User: The target is a bacterial HIT domain-containing protein: MTFQLHPRLQQDCIVLGNLPLCQVLMIKEDIGPWLILVPRIADLKEIHHMTDEQQVQFIKESSAVAQLLEDNFTPDKINIGALGNLVPQLHIHHIARFTTDCAWPGPVWGNTNGVIREQSDLLYLIEKLREKLSTLLGFKQ

The starting antibody Fv is: VH: EVQLVESGGGLVKPGGSLKLSCAASGFKGRISSMSWVRQTPEKRLEWVAMIKDNGNEKYYPDSVKGRFTISRDNAKNTLYLQMSSLRSEDTAMYYCARLTLFQVLRYWGQGTLVTVSA VL: DIQMTQSPASQSASLGESVTITCLASQTVNKELAWYQQKPGKSPQLLIYAVKFLRDGVPSRFSGSGSGTKFSFKISSLQAEDFVSYYCQQYYSIPWTFGGGTKLEIK

The predicted pose of the binder on its target:
Amino acid sequence: MTFQLHPRLQQDCIVLGNLPLCQVLMIKEDIGPWLILVPRIADLKEIHHMTDEQQVQFIKESSAVAQLLEDNFTPDKINIGALGNLVPQLHIHHIARFTTDCAWPGPVWGNTNGVIREQSDLLYLIEKLREKLSTLLGFKQ
Amino acid sequence: EVQLVESGGGLVKPGGSLKLSCAASGFKGRISSMSWVRQTPEKRLEWVAMIKDNGNEKYYPDSVKGRFTISRDNAKNTLYLQMSSLRSEDTAMYYCARLTLFQVLRYWGQGTLVTVSA
Amino acid sequence: DIQMTQSPASQSASLGESVTITCLASQTVNKELAWYQQKPGKSPQLLIYAVKFLRDGVPSRFSGSGSGTKFSFKISSLQAEDFVSYYCQQYYSIPWTFGGGTKLEIK
């Protein structure tokens, strides 16, 4: 079985690159920096379906991405969650949250205004995040 | 359509005070940091003040520190600049600007003129 | 404070030519460097930020390059509307500072 990114994630996100286990995606919506980690394991739907070693590796990668968001954007909180009702492929959101963002204090799901970043802001953010991700062990574009 | 509209400029004597306002409209999404930038008669651009999105952090260059106070009312989408102890060198067009998350002055108002003369 | 030295202060050129404007920073500003255009009677308008990223709607004849302390802004194939003023700005450290400006005039 070959890992393939779900079509909905391909359509709605920009692929930044790969960590040793996870593919790193970026959401286009302009609410706060919003990254998604997708473990590159075929037919994976739930965290507890991974091996113990894979779960440990996932948490290391998740923590590194959360630290990257904290260091570069100084958010008030990081929200981490997996909501797979529409897209069952396991994907874990990592969202930099601000007390002034449009969804605060609620979750972002169903609570955004749908504003897409300007193309130049998307290109700049892609370059900036890839540059920072490249300092992480094993990251490849 | 996004807009920033400044008001409150005018003629004032040295040592006087003025309060500038900037009304923001048409912006969607998160509340952003905002700034005042002035342009002198010699056409030099000078940053004057910046206030963070929640209003808790304010920054000034030495040239205006202690004389100018930036503030904001997020419920009214309005930015203010309280100017006191005005000097002739404060004569300028004062622009309101809105920053991106990347701290870039993306949106500018049309300006309000402040003239300080005897 | 970081001083921004912009040159030239004025430049004459003909339609279709290319021009380059330079900004020198007294200390590194890394990549936090923006370029603004100002038409007569109007406020400055952002063209380029982070050295090279064109704001949406800015024509591709505009470009920026550089890093650290030396930055260039280029307009290729000048159009009539390009003969206005341009400013660089560092936003790396407080106080934020602008170059002295360049007025571009048609020959």

Where does it sit on the target?

Expert: It is modelled against a helix running from Gln119 to Glu131 and nearby loops that include Phe98, Thr100 and Glu118. All structures and binding outcomes here come from computation, not measurement. HC and LC mark the antibody's heavy and light chains, each numbered sequentially.

User: HC Leu101 rests on target Pro33 and Phe73. LC Tyr49 hydrogen-bonds to target Ser120 and Asp121 and lies against Tyr124. Would HC Leu101Ile + LC Tyr49Thr be expected to raise or lower binding?

Expert: Lower it sharply, by prediction, so the starting design remains the template, the best so far. No reliable bound arrangement emerges. Threonine may be too short to replace the tyrosine, but this trial cannot separate the mutations.

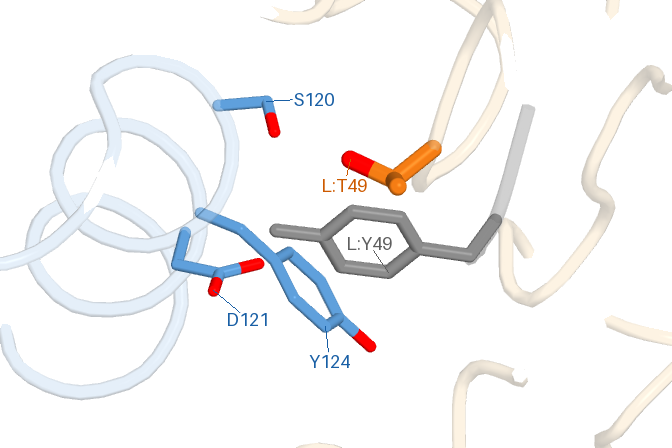
LC Tyr49Thr, with the old side chain gray, the new one orange, and target Ser120, Asp121 and Tyr124 blue. Each close-up shows one of several predicted models, with close polar atoms joined by dashes; the text counts only contacts that most of the models share.

User: HC Asp53 touches and hydrogen-bonds to target Thr100. Does HC Asp53His give better affinity than the template has?

Expert: No, poorer predicted affinity. Histidine contacts target Phe98 and Thr100, but its hydrogen bond goes to Asp76. The bond to Thr100 may be worth more than these replacements.

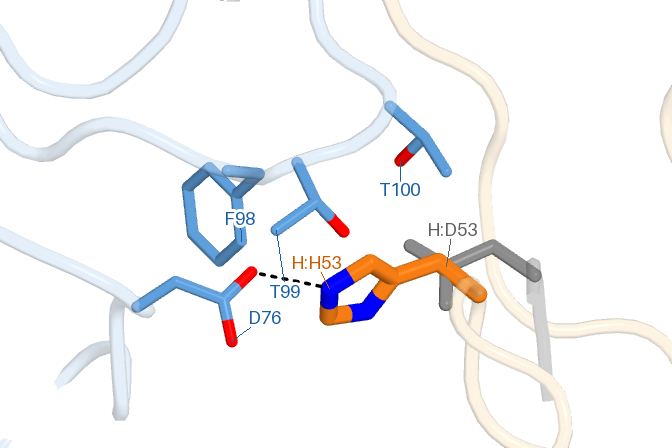
HC Asp53His beside target Asp76, Phe98 and Thr100.

User: HC Arg106 forms salt bridges with target Glu118 and Asp121. Would HC Arg106Asn be preferred over the template?

Expert: No, the template is predicted to bind better. Asparagine makes no lasting target contact, probably because it is short and lacks the charge to pair with those carboxylates.

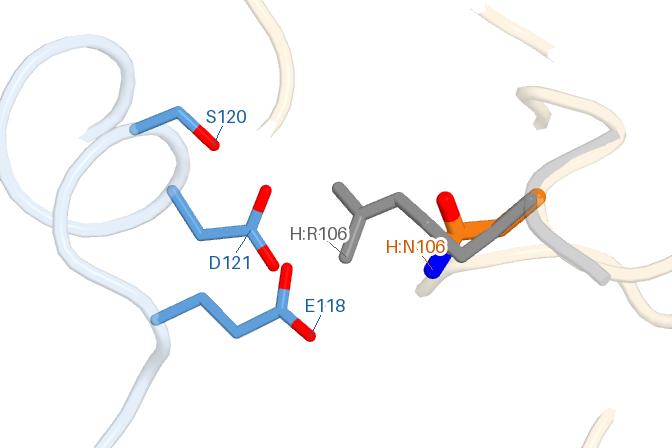
HC Arg106Asn beside target Glu118 and Asp121.

User: LC Leu54 only grazes target Ser120. How would you characterise the impact of LC Leu54Val on the bound state?

Expert: The modelled bound state is stabilised, and this becomes the template. Valine also just brushes Ser120, while LC Asp56 gains a backbone hydrogen bond with target Glu118. The benefit may be indirect, through how the CDR-L2 loop settles.

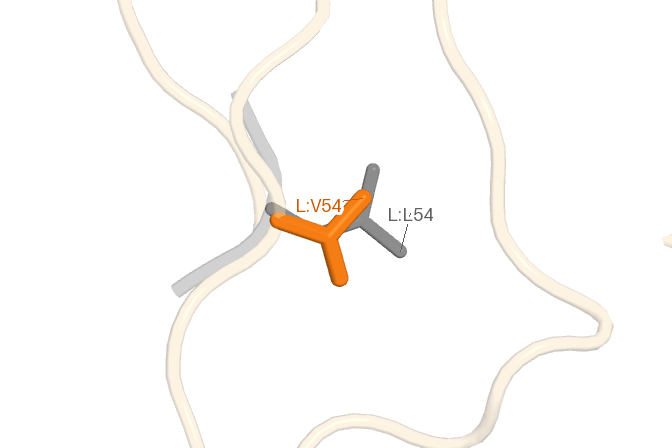
LC Leu54Val, with no target residue near enough to draw.

User: HC Phe27 has no consistent target contact. Would HC Phe27Tyr hurt how the antibody sticks?

Expert: No, it is predicted to have no real effect, so the template stays. Tyrosine finds no steady partner either. HC Lys28 gains a backbone hydrogen bond with target Asn113, apparently too little to matter.

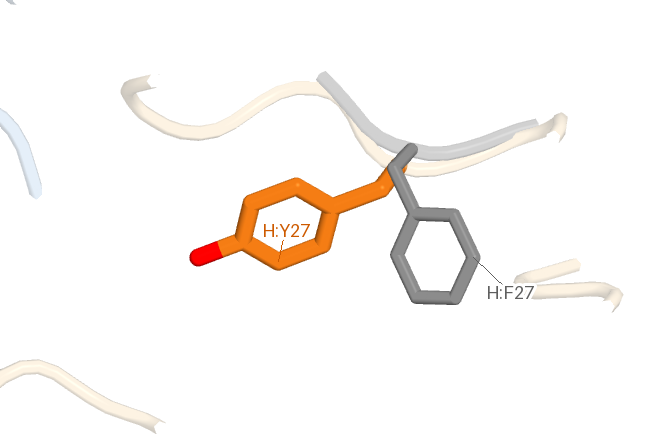
HC Phe27Tyr, with no target residue in drawing range.

User: HC Ile31 sits against target Thr100, their backbones hydrogen-bonded, and LC Arg55 forms a salt bridge with target Glu118. Would HC Ile31Val + LC Arg55His raise or lower binding?

Expert: It is expected to fall far below the template's. Valine preserves the Thr100 contacts, but histidine loses the salt bridge and merely skims target Ser120. LC Asp56 also loses its backbone bond with Glu118. That points toward the mostly neutral histidine, though neither mutation is tested alone.

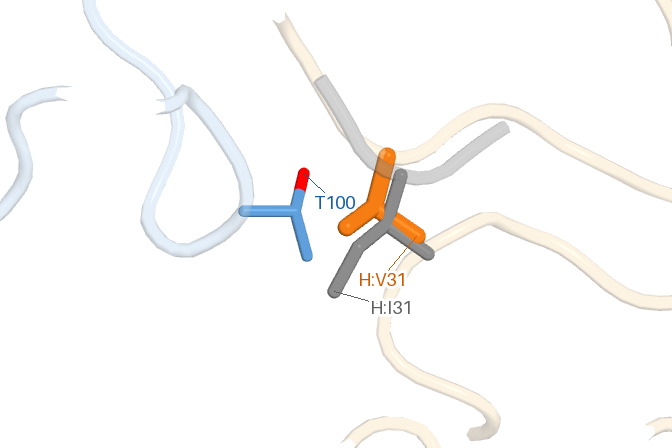
HC Ile31Val beside target Thr100.

User: Back to HC Arg106 and its bridges to target Glu118 and Asp121: does HC Arg106Tyr improve on the template's affinity?

Expert: No, predicted affinity is much poorer, and the antibody cannot be placed with confidence. A neutral ring presumably cannot replace a flexible cation beside these acids.

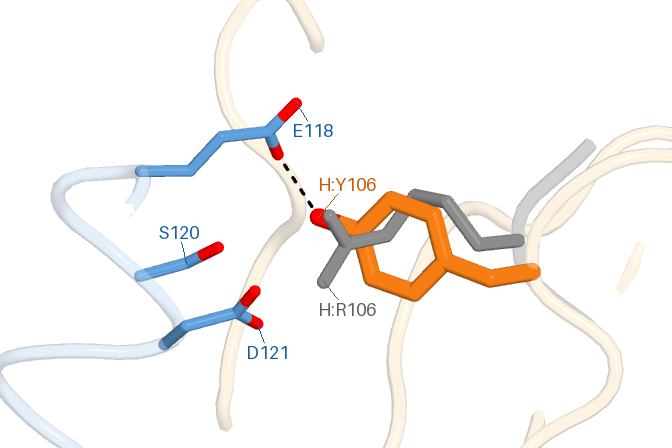
HC Arg106Tyr beside target Glu118, Ser120 and Asp121.

User: LC Tyr49, a framework residue, lies against target Ser120, Asp121 and Tyr124, hydrogen-bonding to the serine and aspartate. Would LC Tyr49Lys be preferred for engaging the target?

Expert: No, the template binds far better in the predictions, and the variant has no dependable placement. Although lysine could in principle pair with Asp121, this spot seems to need tyrosine's ring and hydroxyl together, which also fits the trial containing threonine.

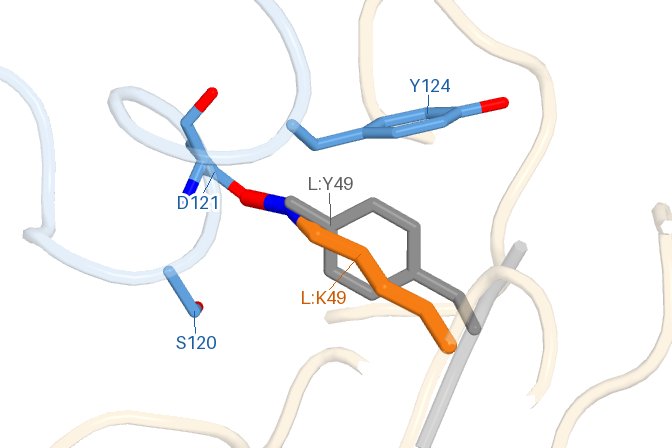
LC Tyr49Lys beside target Ser120, Asp121 and Tyr124.

User: HC Phe102 nestles against target Asp121, Tyr124 and Leu125. What does HC Phe102Tyr do to the bound state?

Expert: Its computed stability is essentially unaltered, so the template keeps phenylalanine. Tyrosine touches the same residues, and LC Tyr49 adds a hydrogen bond to target Ser120. The shared ring probably does the work, with the hydroxyl simply tolerated.

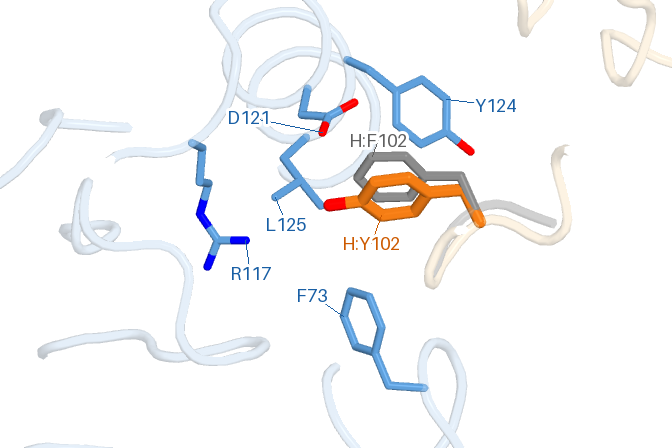
HC Phe102Tyr beside target Asp121, Tyr124 and Leu125.

User: LC Phe53 covers target Leu123, Tyr124 and Glu127. Would LC Phe53Trp hurt binding relative to the template?

Expert: Yes, it's predicted to hurt. Tryptophan covers the same patch, but salt bridges from LC Lys31 to target Glu131 and from LC Lys52 to target Glu127 disappear. The larger ring may nudge these neighbours away from the helix.

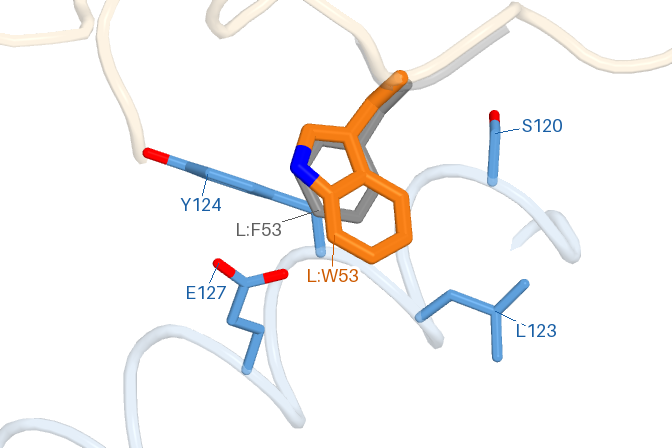
LC Phe53Trp beside target Leu123, Tyr124 and Glu127.

User: LC Asp56 touches target Glu118 and Gln119 and has backbone-mediated hydrogen bonds with them and Ser120, but sits near Glu118's like charge. Would LC Asp56Asn raise or lower binding against the template?

Expert: Lower it, the predictions say. Asparagine keeps the Glu118 contacts but lets go of Gln119 and Ser120. Aspartate's carboxylate is a strong acceptor for backbone NH groups, which probably outweighs the repulsion.

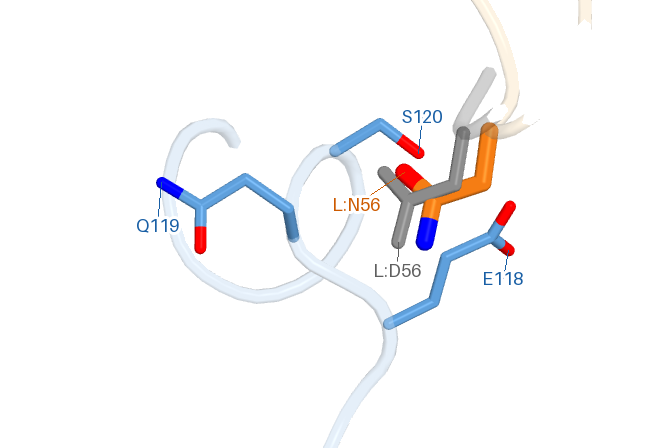
LC Asp56Asn beside target Glu118, Gln119 and Ser120.

User: Does HC Arg106Trp, replacing the arginine paired with target Glu118 and Asp121, give better affinity than the template?

Expert: No, computed affinity is far poorer, with no trustworthy binding geometry. As with tyrosine, a bulky ring may compound the loss of charge.

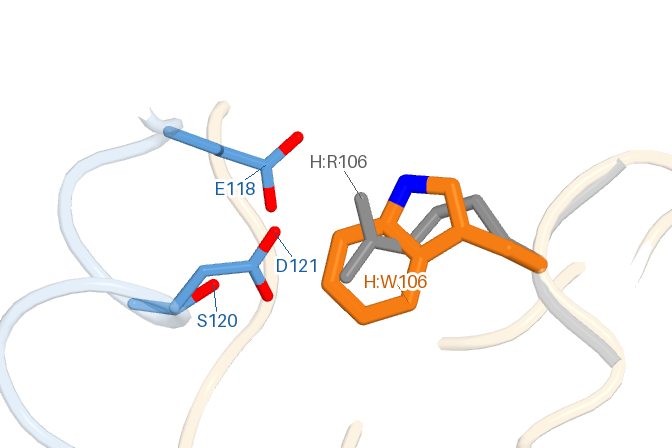
HC Arg106Trp laid onto the earlier design's pose, beside target Glu118, Ser120 and Asp121.

User: HC Phe27 lacks a steady partner, and HC Gly29 only brushes target Cys102 and Asn113. Would HC Phe27Tyr + HC Gly29Pro be preferred over the template?

Expert: Yes, it is predicted to bind better and becomes the template. Tyrosine now meets target Asn113 and Val115, while proline rests on target Asp30 and hydrogen-bonds with Cys102, backbone to backbone. HC Arg30 leaves target Phe98 and bridges to target Asp30, though near the like charge of target Arg117. HC Leu101 loses touch with target Phe73.

Since the tyrosine alone changes little, proline probably makes the difference, perhaps by stiffening CDR-H1 in a shape that also lets the tyrosine contribute.

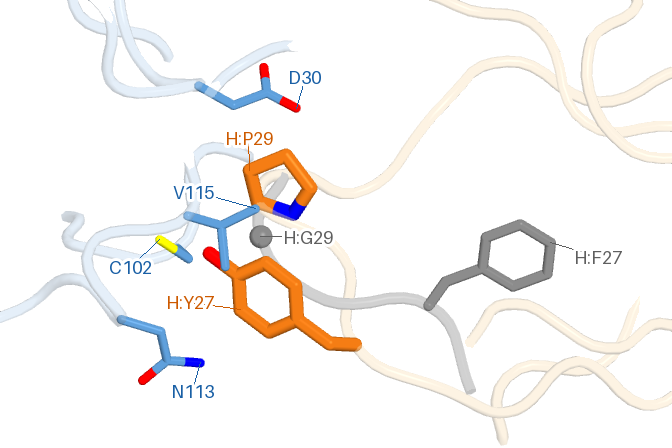
HC Phe27Tyr + HC Gly29Pro beside target Asp30, Cys102, Asn113 and Val115.

User: HC Val104 makes no persistent target contact. How does HC Val104Asp affect the bound state?

Expert: It is predicted to be stabilised, and the mutation joins the template. Aspartate has no steady target partner either. LC Arg55 gains packing against target Glu118, while HC Arg30 loses its bridge to target Asp30. These contacts do not clearly explain the gain.

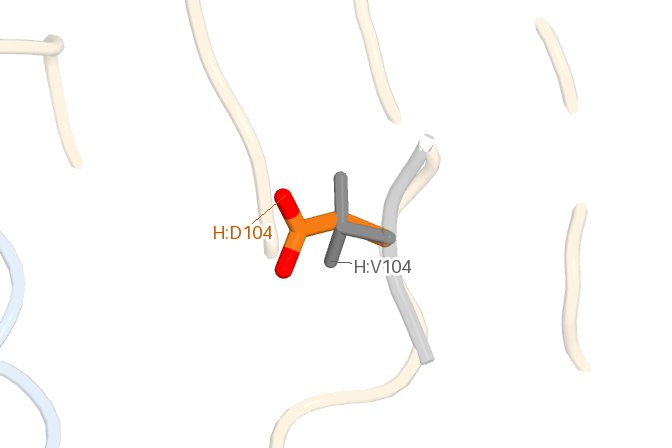
HC Val104Asp, with no target residue close enough to show.

User: In this template, HC Leu101 touches target Pro33 and Phe73. Would HC Leu101Asp hurt how the antibody sticks?

Expert: No, it is actually expected to help, and it is carried forward. Aspartate holds no regular target contact, but HC Tyr27 gains a hydrogen bond to the backbone of target Asp30, and HC Arg30 returns to target Phe98. Giving up the leucine's packing may let CDR-H1 seat better.

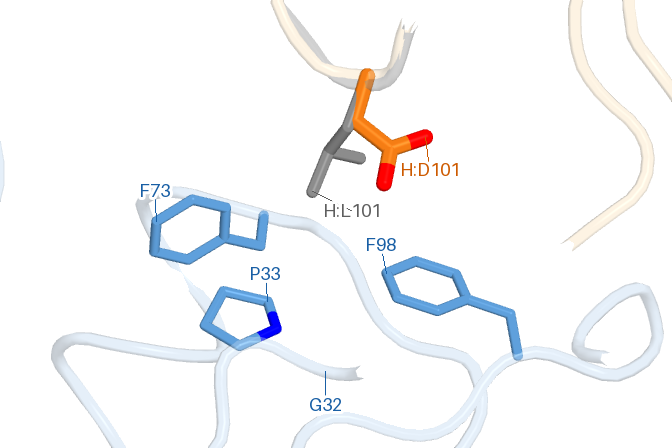
HC Leu101Asp with target Pro33, Phe73 and Phe98.

User: HC Arg106 still bridges target Glu118 and Asp121. On the updated template, would HC Arg106Tyr raise or lower binding?

Expert: Lower it greatly, by prediction. Tyrosine touches and hydrogen-bonds to Glu118, but arginine's bridges are gone. LC Arg55 bridges to Asp121 and stops packing against Glu118. HC Asp101 pairs with target Arg117 but nears the like charge of target Asp30, whose backbone bond with HC Tyr27 is lost. The rearranged charges apparently cannot compensate for the arginine.

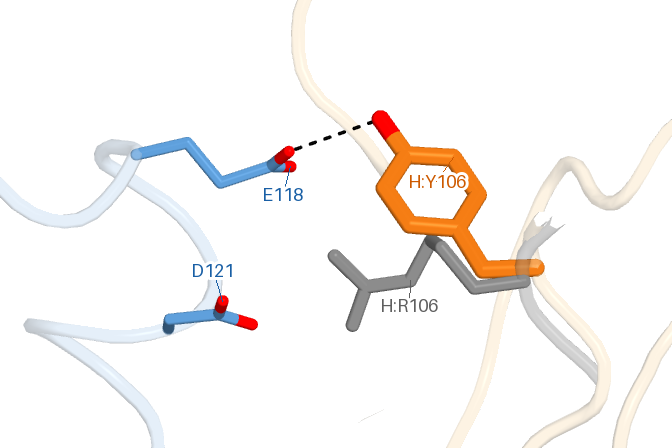
HC Arg106Tyr beside target Glu118 and Asp121.

User: Which design is best overall?

Expert: The one carrying LC Leu54Val + HC Phe27Tyr + HC Gly29Pro + HC Val104Asp + HC Leu101Asp. It is predicted to bind far better than the start, with a confidently modelled interface.

Its sequence is: VH: EVQLVESGGGLVKPGGSLKLSCAASGYKPRISSMSWVRQTPEKRLEWVAMIKDNGNEKYYPDSVKGRFTISRDNAKNTLYLQMSSLRSEDTAMYYCARLTDFQDLRYWGQGTLVTVSA VL: DIQMTQSPASQSASLGESVTITCLASQTVNKELAWYQQKPGKSPQLLIYAVKFVRDGVPSRFSGSGSGTKFSFKISSLQAEDFVSYYCQQYYSIPWTFGGGTKLEIK

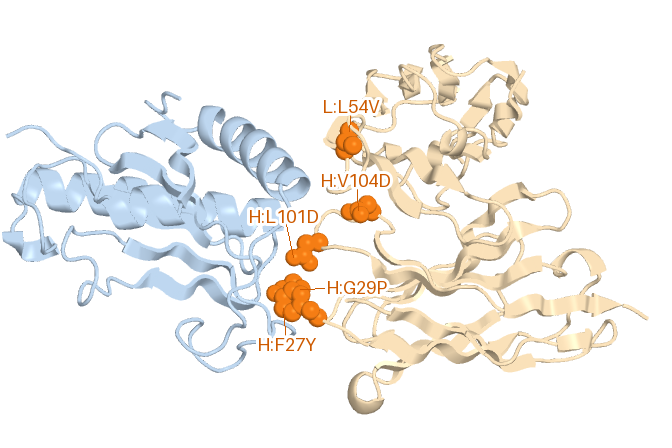
The whole final complex, with the target pale blue, the antibody pale orange and side chains that differ from the start as orange spheres.

User: What does this target want from a binder?

Expert: The predictions favor aromatic rings around target Tyr124: tyrosine at LC 49, phenylalanine at LC 53, and either at HC 102. They favor positive charges facing the nearby acids, with HC Arg106 at target Glu118 and Asp121, and probably LC Arg55 at Glu118 and LC Lys52 at Glu127. Aspartates suit the hydrogen-bonding positions, HC 53 at target Thr100 and LC 56 at the backbone of target Gln119 and Ser120.

On the loop side, they favor HC Tyr27 with HC Pro29 against target Asp30, Cys102 and Val115. LC Val54, HC Asp101 and HC Asp104 appear to help indirectly, so positions with little contact deserve attention too.

They argue against neutral replacements for HC Arg106, especially aromatic ones, and against lysine at LC 49, tryptophan at LC 53, histidine at HC 53 and asparagine at LC 56.